# Mutating an antibody Fv against a putative pterin-4-alpha-carbinolamine dehydratase

The Fv covered a patch where a helix, a short loop and several strands lay side by side, presenting hydrophobic side chains, acidic groups and exposed backbone. The target was a putative pterin-4-alpha-carbinolamine dehydratase from an Actinomycetota bacterium. All structures and mutation effects came from computational prediction, not measurement.

Target: MNRISDAAFLTWVANHPDWVREDETIFKTRRGDTFAAAMGFVTGIGVLADTADHHPDIDIRYRDVTVALTTHSEHALTTKDLELAAAIDALP

Starting Fv: VH: EVQLVESGGGLIQPGGSLRLSCAASGLTLINARISWVRQAPGKGLEWVSVIRFKDKTSYADSVKGRFTISRDNSKNTLYLQMNSLRAEDTAVYYCARLQVAFFSWGQGTLVTVSS VL: DIQMTQSPSSLSASVGDRVTITCQASQDIDSKLNWYQQKPGKAPKLLIYDASHLFTGVPSRFSGSGSGTDFTFTISSLQPEDIATYYCQQSKKYPFTFGQGTRLEIK

Numbering ran sequentially along each chain, with antibody residues marked heavy or light. At the start, heavy CDR1 and CDR2 lay mainly against the target's strands, heavy CDR3 reached the helix and loop, and light K32 formed a salt bridge with target D6. Each mutant was compared with its parent, the best design up to that point.

## Heavy R33K

Heavy R33, in CDR1, touched target V20, hydrogen-bonded to the R21 backbone and formed a salt bridge with E22. Lysine scored above it and was carried forward. It kept the backbone bond and lay against target V20 and E22. The shorter cation may have fitted better, although neighboring contacts were both gained and lost.

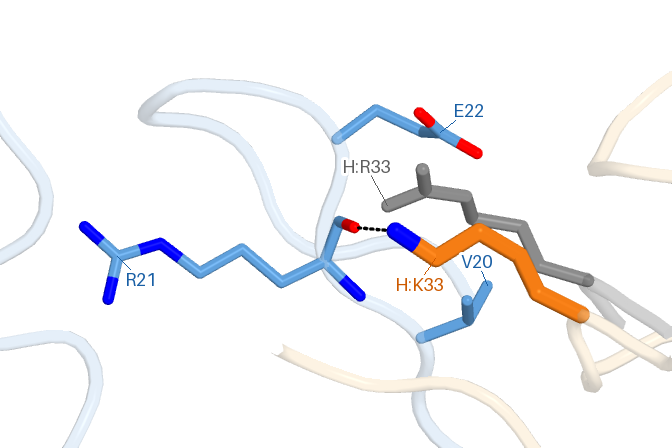
Heavy R33K beside target V20, R21 and E22, with the old side chain gray, the new one orange and target residues blue. Each close-up shows one of several predicted models, with close polar atoms joined by dashes; a bond that most other predictions lack is treated as absent in the text.

## Heavy L27I/I30R/N31R

In CDR1, heavy L27 grazed target P17 and D18, heavy I30 rested on target T29, and heavy N31 hydrogen-bonded to the target backbone at D18 and T29. Predicted binding was greatly reduced. No reliable pose emerged, so crowding by the adjacent arginines remained a guess.

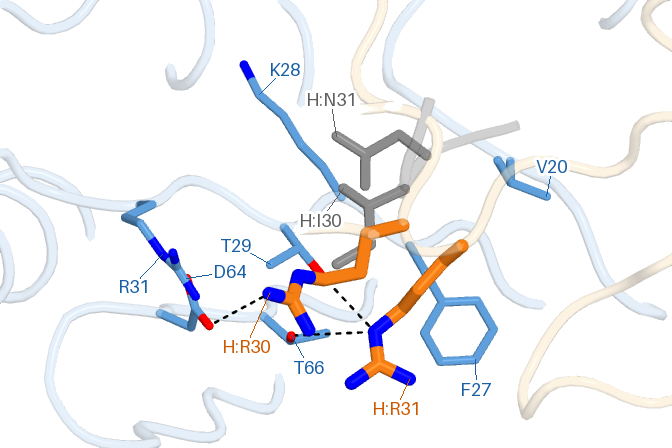
Heavy I30R/N31R near target F27, K28, T29 and R31.

## Heavy N31I

Besides its backbone bonds, heavy N31 fitted against target D18 and K28. The isoleucine mutant scored far below the parent and could not be placed confidently. A hydrocarbon side chain cannot replace an amide's hydrogen bonds, which probably accounted for the loss.

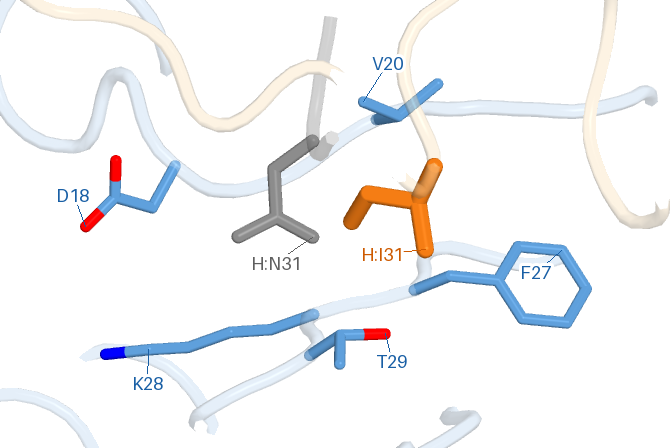
Heavy N31I with target D18, K28 and T29.

## Heavy L27K/K33R/F53Y

Heavy L27 skimmed the target loop, heavy K33 held target V20 through E22, and heavy F53, in CDR2, covered target V20, F27 and T66. This mutant came out far behind in the prediction. In a different pose, heavy K27 and R33 formed salt bridges with target D18 and E22, respectively, while heavy Y53 retained only target F27. The new charge pairs apparently did not compensate for the altered fit.

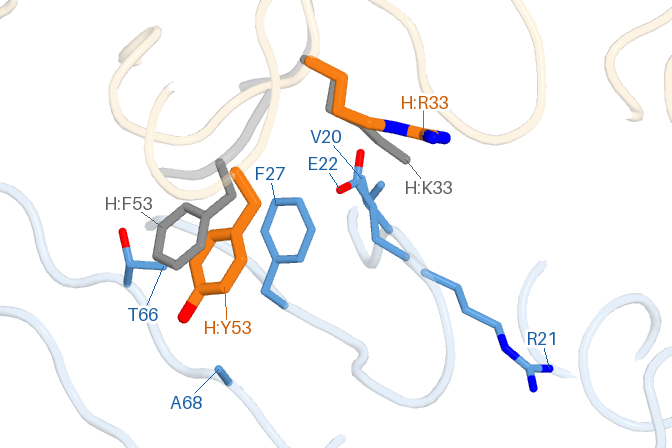
Heavy K33R/F53Y near target V20, E22 and F27, with the parent laid onto the new pose.

## Heavy R52N/R97W/Q99L

Heavy R52 brushed target E22, and heavy R97 brushed target V13 and P17. Heavy Q99, in CDR3, contacted target F9 and R21, bonding to the latter's backbone. The combination was predicted to be severely damaging. Without a dependable pose, the effects of lost polar groups and added bulk could not be separated.

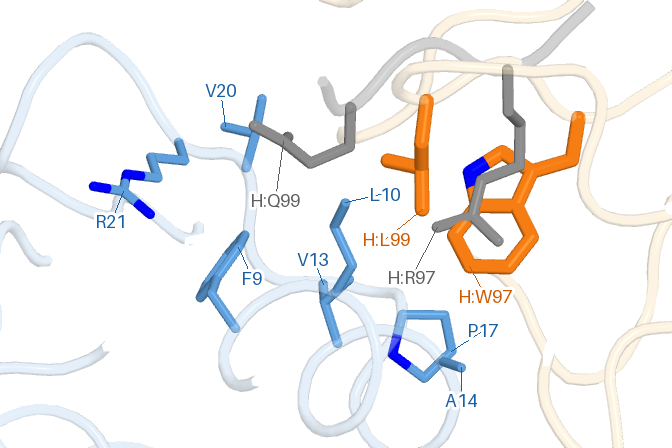
Heavy R97W/Q99L with target F9, V13, P17 and R21.

## Heavy T28V/N31R/F53W

Heavy T28 hydrogen-bonded to target D18, heavy N31 to the target backbone, and heavy F53 lay on target V20, F27 and T66. The mutant fell far below the parent in the prediction, and its placement was uncertain. Losing polar CDR1 contacts was a plausible cause, as was the larger ring.

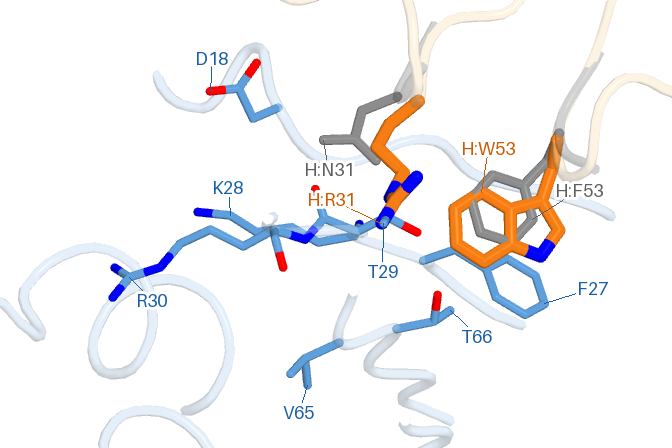
Heavy N31R/F53W laid onto the parent's pose, near target D18, F27, T29 and T66.

## Heavy A32P/R97L and light Y49N

Heavy A32 made glancing contact with target V20, as did heavy R97 with target V13 and P17. Light Y49, a framework residue, lay on target A7 and L10 and bonded to the A7 backbone. Predicted binding was essentially unchanged, and the parent was retained. Light N49 kept the packing without the bond, heavy P32 touched only lightly, and heavy L97 had no lasting contact. The lost interactions seemed dispensable, or were offset by new packing at target V13 and P17.

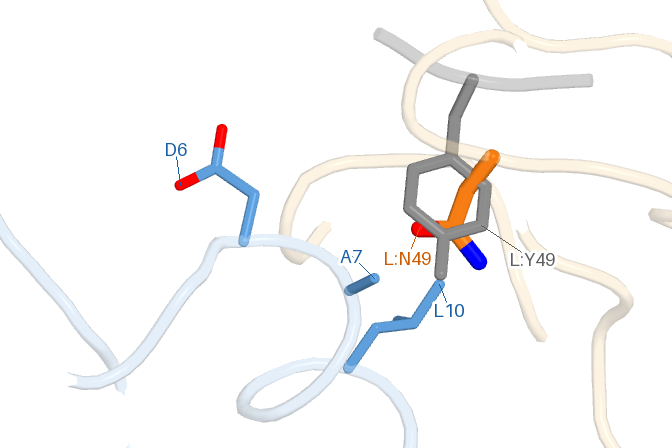
Light Y49N beside target D6, A7 and L10.

## Heavy K54L/K56R/Q99D

Neither CDR2 lysine contacted the target consistently, whereas heavy Q99 engaged target F9 and R21. The mutant came out ahead in the prediction and became the parent. Heavy L54 reached target T66 and heavy R52 settled against target E22, while heavy R56 and D99 had no stable partners. Closer CDR2 packing may have outweighed the lost glutamine contacts, but none of these mutations was tested alone.

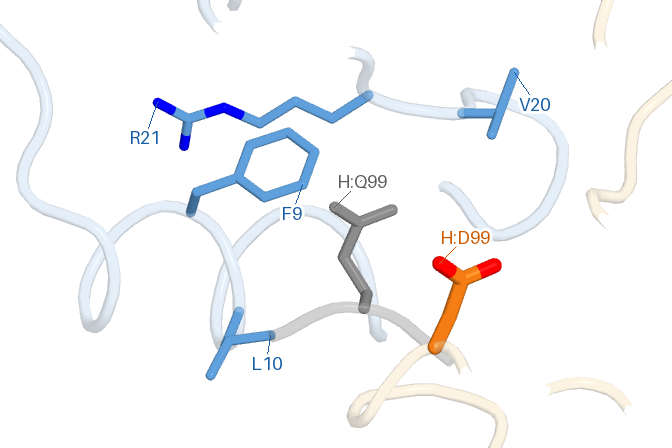
Heavy Q99D with target F9, L10, V20 and R21.

## Heavy R52H/R97K and light Y94W

Heavy R52 now formed a salt bridge with target E22, which light Y94 also grazed, and heavy R97 just reached target P17. Predicted binding dropped sharply. Heavy H52 and light W94 lost steady contact, although heavy K97 bonded to the target P17 backbone. Histidine is shorter than arginine and mostly neutral, making the missing salt bridge a likely contributor.

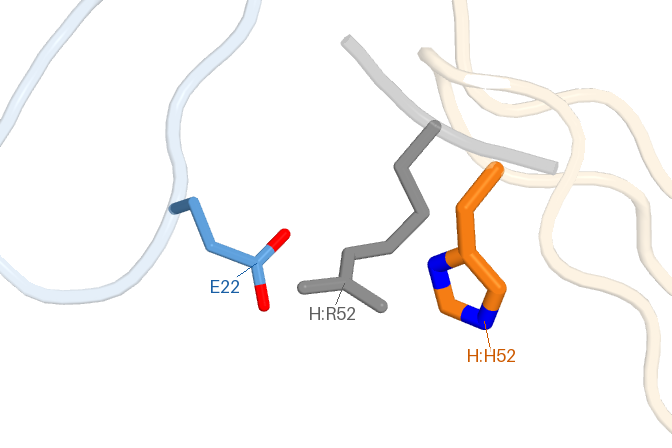
Heavy R52H and target E22.

## Heavy N31G/R52M/F102L

Heavy N31 contacted target D18, K28 and T29, heavy R52 paired with target E22, and heavy F102 covered target V13 and P17. The mutant scored far below the parent. Heavy G31 and M52 made only faint contacts, and heavy L102 kept just target P17. Each mutation removed interactions, so the damage may have been shared.

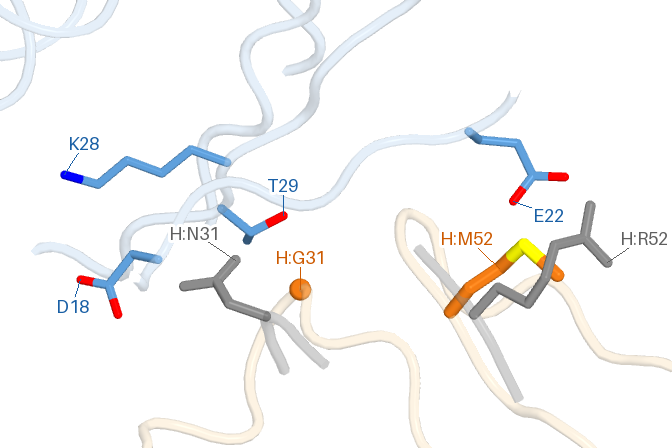
Heavy N31G/R52M near target D18, E22, K28 and T29.

## Heavy N31R

Heavy N31, bonded to the target T29 backbone, was changed to arginine on its own. This was predicted to be highly damaging. The arginine merely skimmed target V20, T29 and T66, and heavy R52 lost its packing against target E22. Arginine can donate hydrogen bonds, but its geometry presumably did not suit this one.

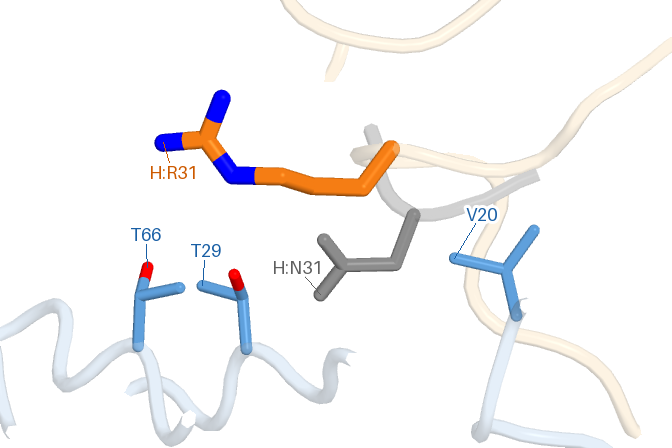
Heavy N31R near target V20, T29 and T66, with the parent laid onto the new pose.

## Heavy A101I

Heavy A101, in CDR3, lightly touched L10 and V13 on the target helix. Isoleucine was predicted to be tolerated, scoring about level with the parent, and was not kept. It packed against target V13 and A14, and the pose shifted. The added hydrophobic contact brought no evident net gain.

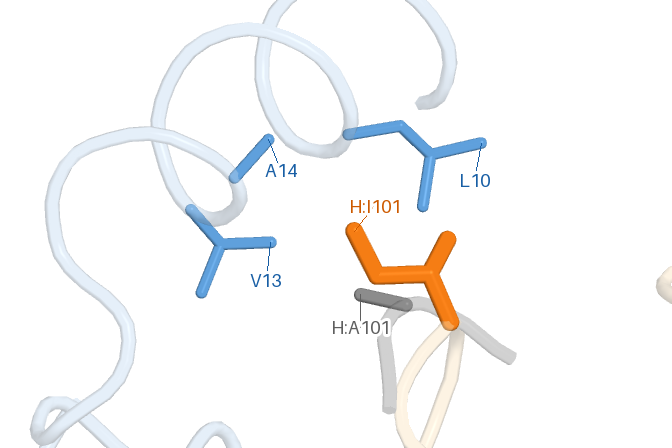
Heavy A101I beside target L10, V13 and A14.

## Heavy N31Q/L54H and light Y49W

Heavy N31 held the target T29 backbone, heavy L54 rested on target T66, and light Y49 on target L10. The prediction put this mutant far behind. Light W49 spread across target D6, A7 and L10, but heavy Q31 lost the backbone bond and heavy H54 disengaged. Glutamine's extra methylene may have misplaced the amide, though its effect was not isolated.

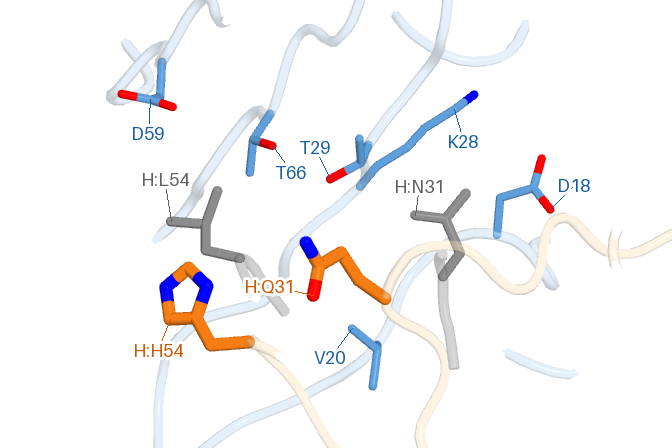
Heavy N31Q/L54H with target K28, T29, D59 and T66.

## Heavy N31Y

Tyrosine replaced heavy N31, which nestled against target D18, K28 and T29. Predicted binding was much reduced. The ring lay on target T29 without the backbone bond. New contacts elsewhere, at target V13 and P17, apparently could not make up for asparagine's polar fit.

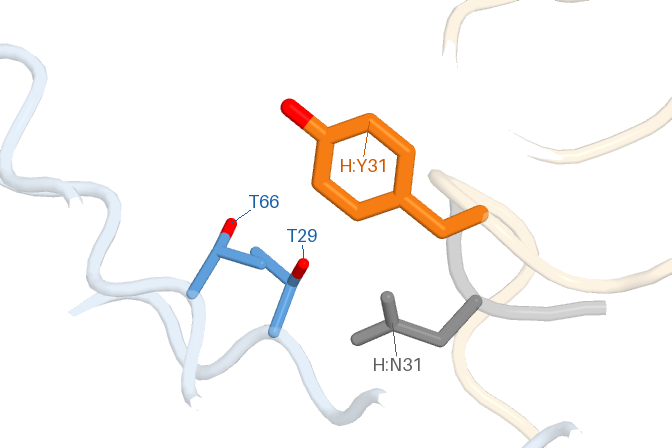
Heavy N31Y near target T29 and T66, with the parent laid onto the new pose.

## Heavy I30Q/K33F and light Y49E

Heavy I30 touched target T29, and light Y49 touched target L10. Heavy K33 engaged target V20, the R21 backbone and the E22 carboxylate. The mutant scored far lower than its parent. Heavy Q30 kept its contact, but heavy F33 offered only packing, and light E49, despite gaining a backbone bond, sat near the acidic target D6. Both lost polar bonds and charge repulsion could have contributed.

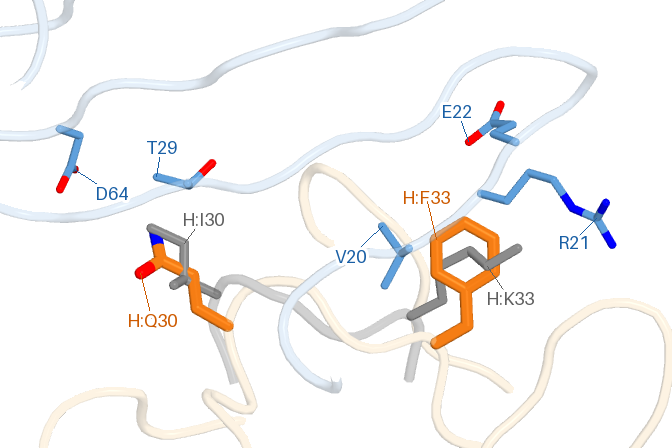
Heavy I30Q/K33F with target V20, R21, E22 and T29.

## Heavy F53M/A101I and light K93D

Heavy F53 lay against target E22 and F27, heavy A101 grazed the helix, and light K93 had no regular target contact. Predicted binding was greatly improved, and this mutant became the parent. Heavy M53 fitted among target V20, E22, F27 and K28 and made a backbone hydrogen bond to E22. Heavy I101 met target V13 and A14, light D93 stayed unengaged, and heavy K33 lost its salt bridge.

Flexible methionine may have followed the strands more closely than a rigid ring. Heavy A101I had been neutral alone, but cooperation among the mutations, or a longer-range effect of the charge reversal, remained possible.

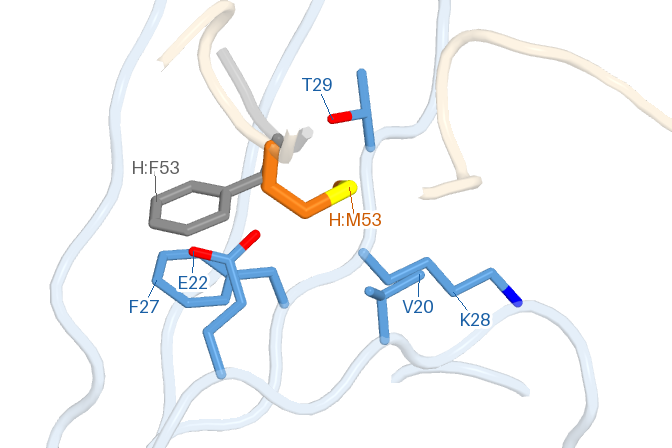
Heavy F53M among target V20, E22, F27, K28 and T29.

## Heavy K33G/R56T/D99E

Heavy K33 still contacted target V20 and E22 and bonded to the R21 backbone, while heavy R56 and D99 only brushed target E22 and V20, respectively. The set was predicted to be strongly damaging. None of the replacements held a contact, and heavy M53 lost its backbone bond. Removing the lysine side chain probably left a gap in the interface.

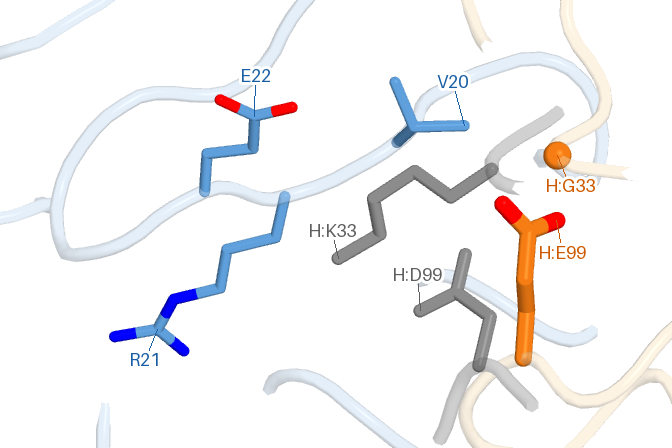
Heavy K33G/D99E near target V20, R21 and E22.

## Heavy I30H/K33Q/L54S

Heavy I30 rested on target T29, heavy K33 on target V20 through E22, and heavy L54 on target D59 and T66. This mutant finished far behind in the prediction. It had no trustworthy pose, so the loss of a cation and of hydrophobic packing was only a tentative explanation.

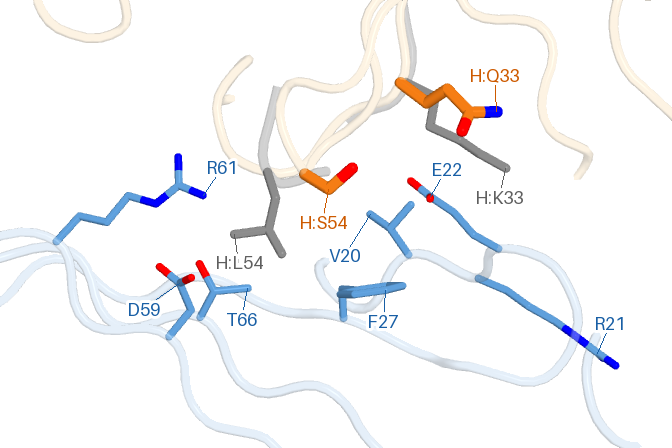
Heavy K33Q/L54S laid onto the parent's pose, near target V20, E22, D59 and T66.

## The final design and what the predictions favored

The best design carried heavy R33K/F53M/K54L/K56R/Q99D/A101I and light K93D. It scored far above the starting Fv, with a confidently modelled interface.

Final Fv: VH: EVQLVESGGGLIQPGGSLRLSCAASGLTLINAKISWVRQAPGKGLEWVSVIRMLDRTSYADSVKGRFTISRDNSKNTLYLQMNSLRAEDTAVYYCARLDVIFFSWGQGTLVTVSS VL: DIQMTQSPSSLSASVGDRVTITCQASQDIDSKLNWYQQKPGKAPKLLIYDASHLFTGVPSRFSGSGSGTDFTFTISSLQPEDIATYYCQQSKDYPFTFGQGTRLEIK

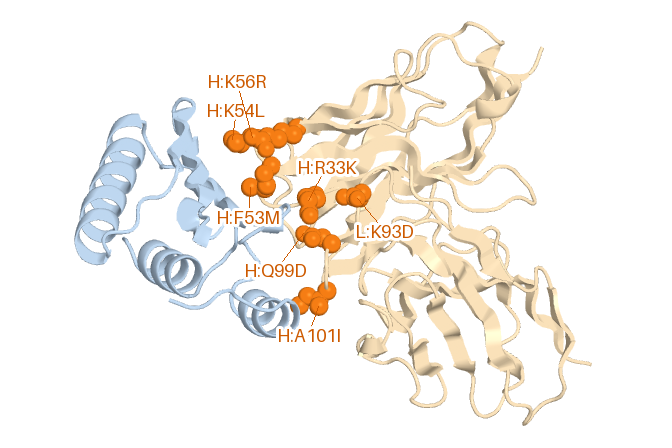
The final complex, with the target pale blue, the Fv pale orange and side chains that differ from the start as orange spheres.

The predictions favored a close polar fit along the target's strands. The clearest preference was for asparagine at heavy 31, bonded to the target T29 backbone: isoleucine, arginine and tyrosine each scored far lower alone, as did combinations containing glycine or glutamine. Lysine was preferred to arginine at heavy 33, where it bonded to the target R21 backbone beside E22. Arginine at heavy 52 supplied a salt bridge to target E22, though its importance was inferred only from combined mutations.

Hydrophobic side chains surrounded these polar contacts in the favored design. Heavy I30 lay on target T29, the flexible heavy M53 among target V20, E22, F27 and K28, and heavy L54 on target D59 and T66. Heavy V100, I101 and F102 covered the target's helix and P17, while light K32 paired with target D6.

The predictions argued against replacing heavy N31 and, less directly, against removing the positive charge at heavy 33 or 52, making heavy 54 polar, or placing an acid beside target D6. Extra contacts on the helix or loop did not rescue mutants that had lost the polar anchors on the strands.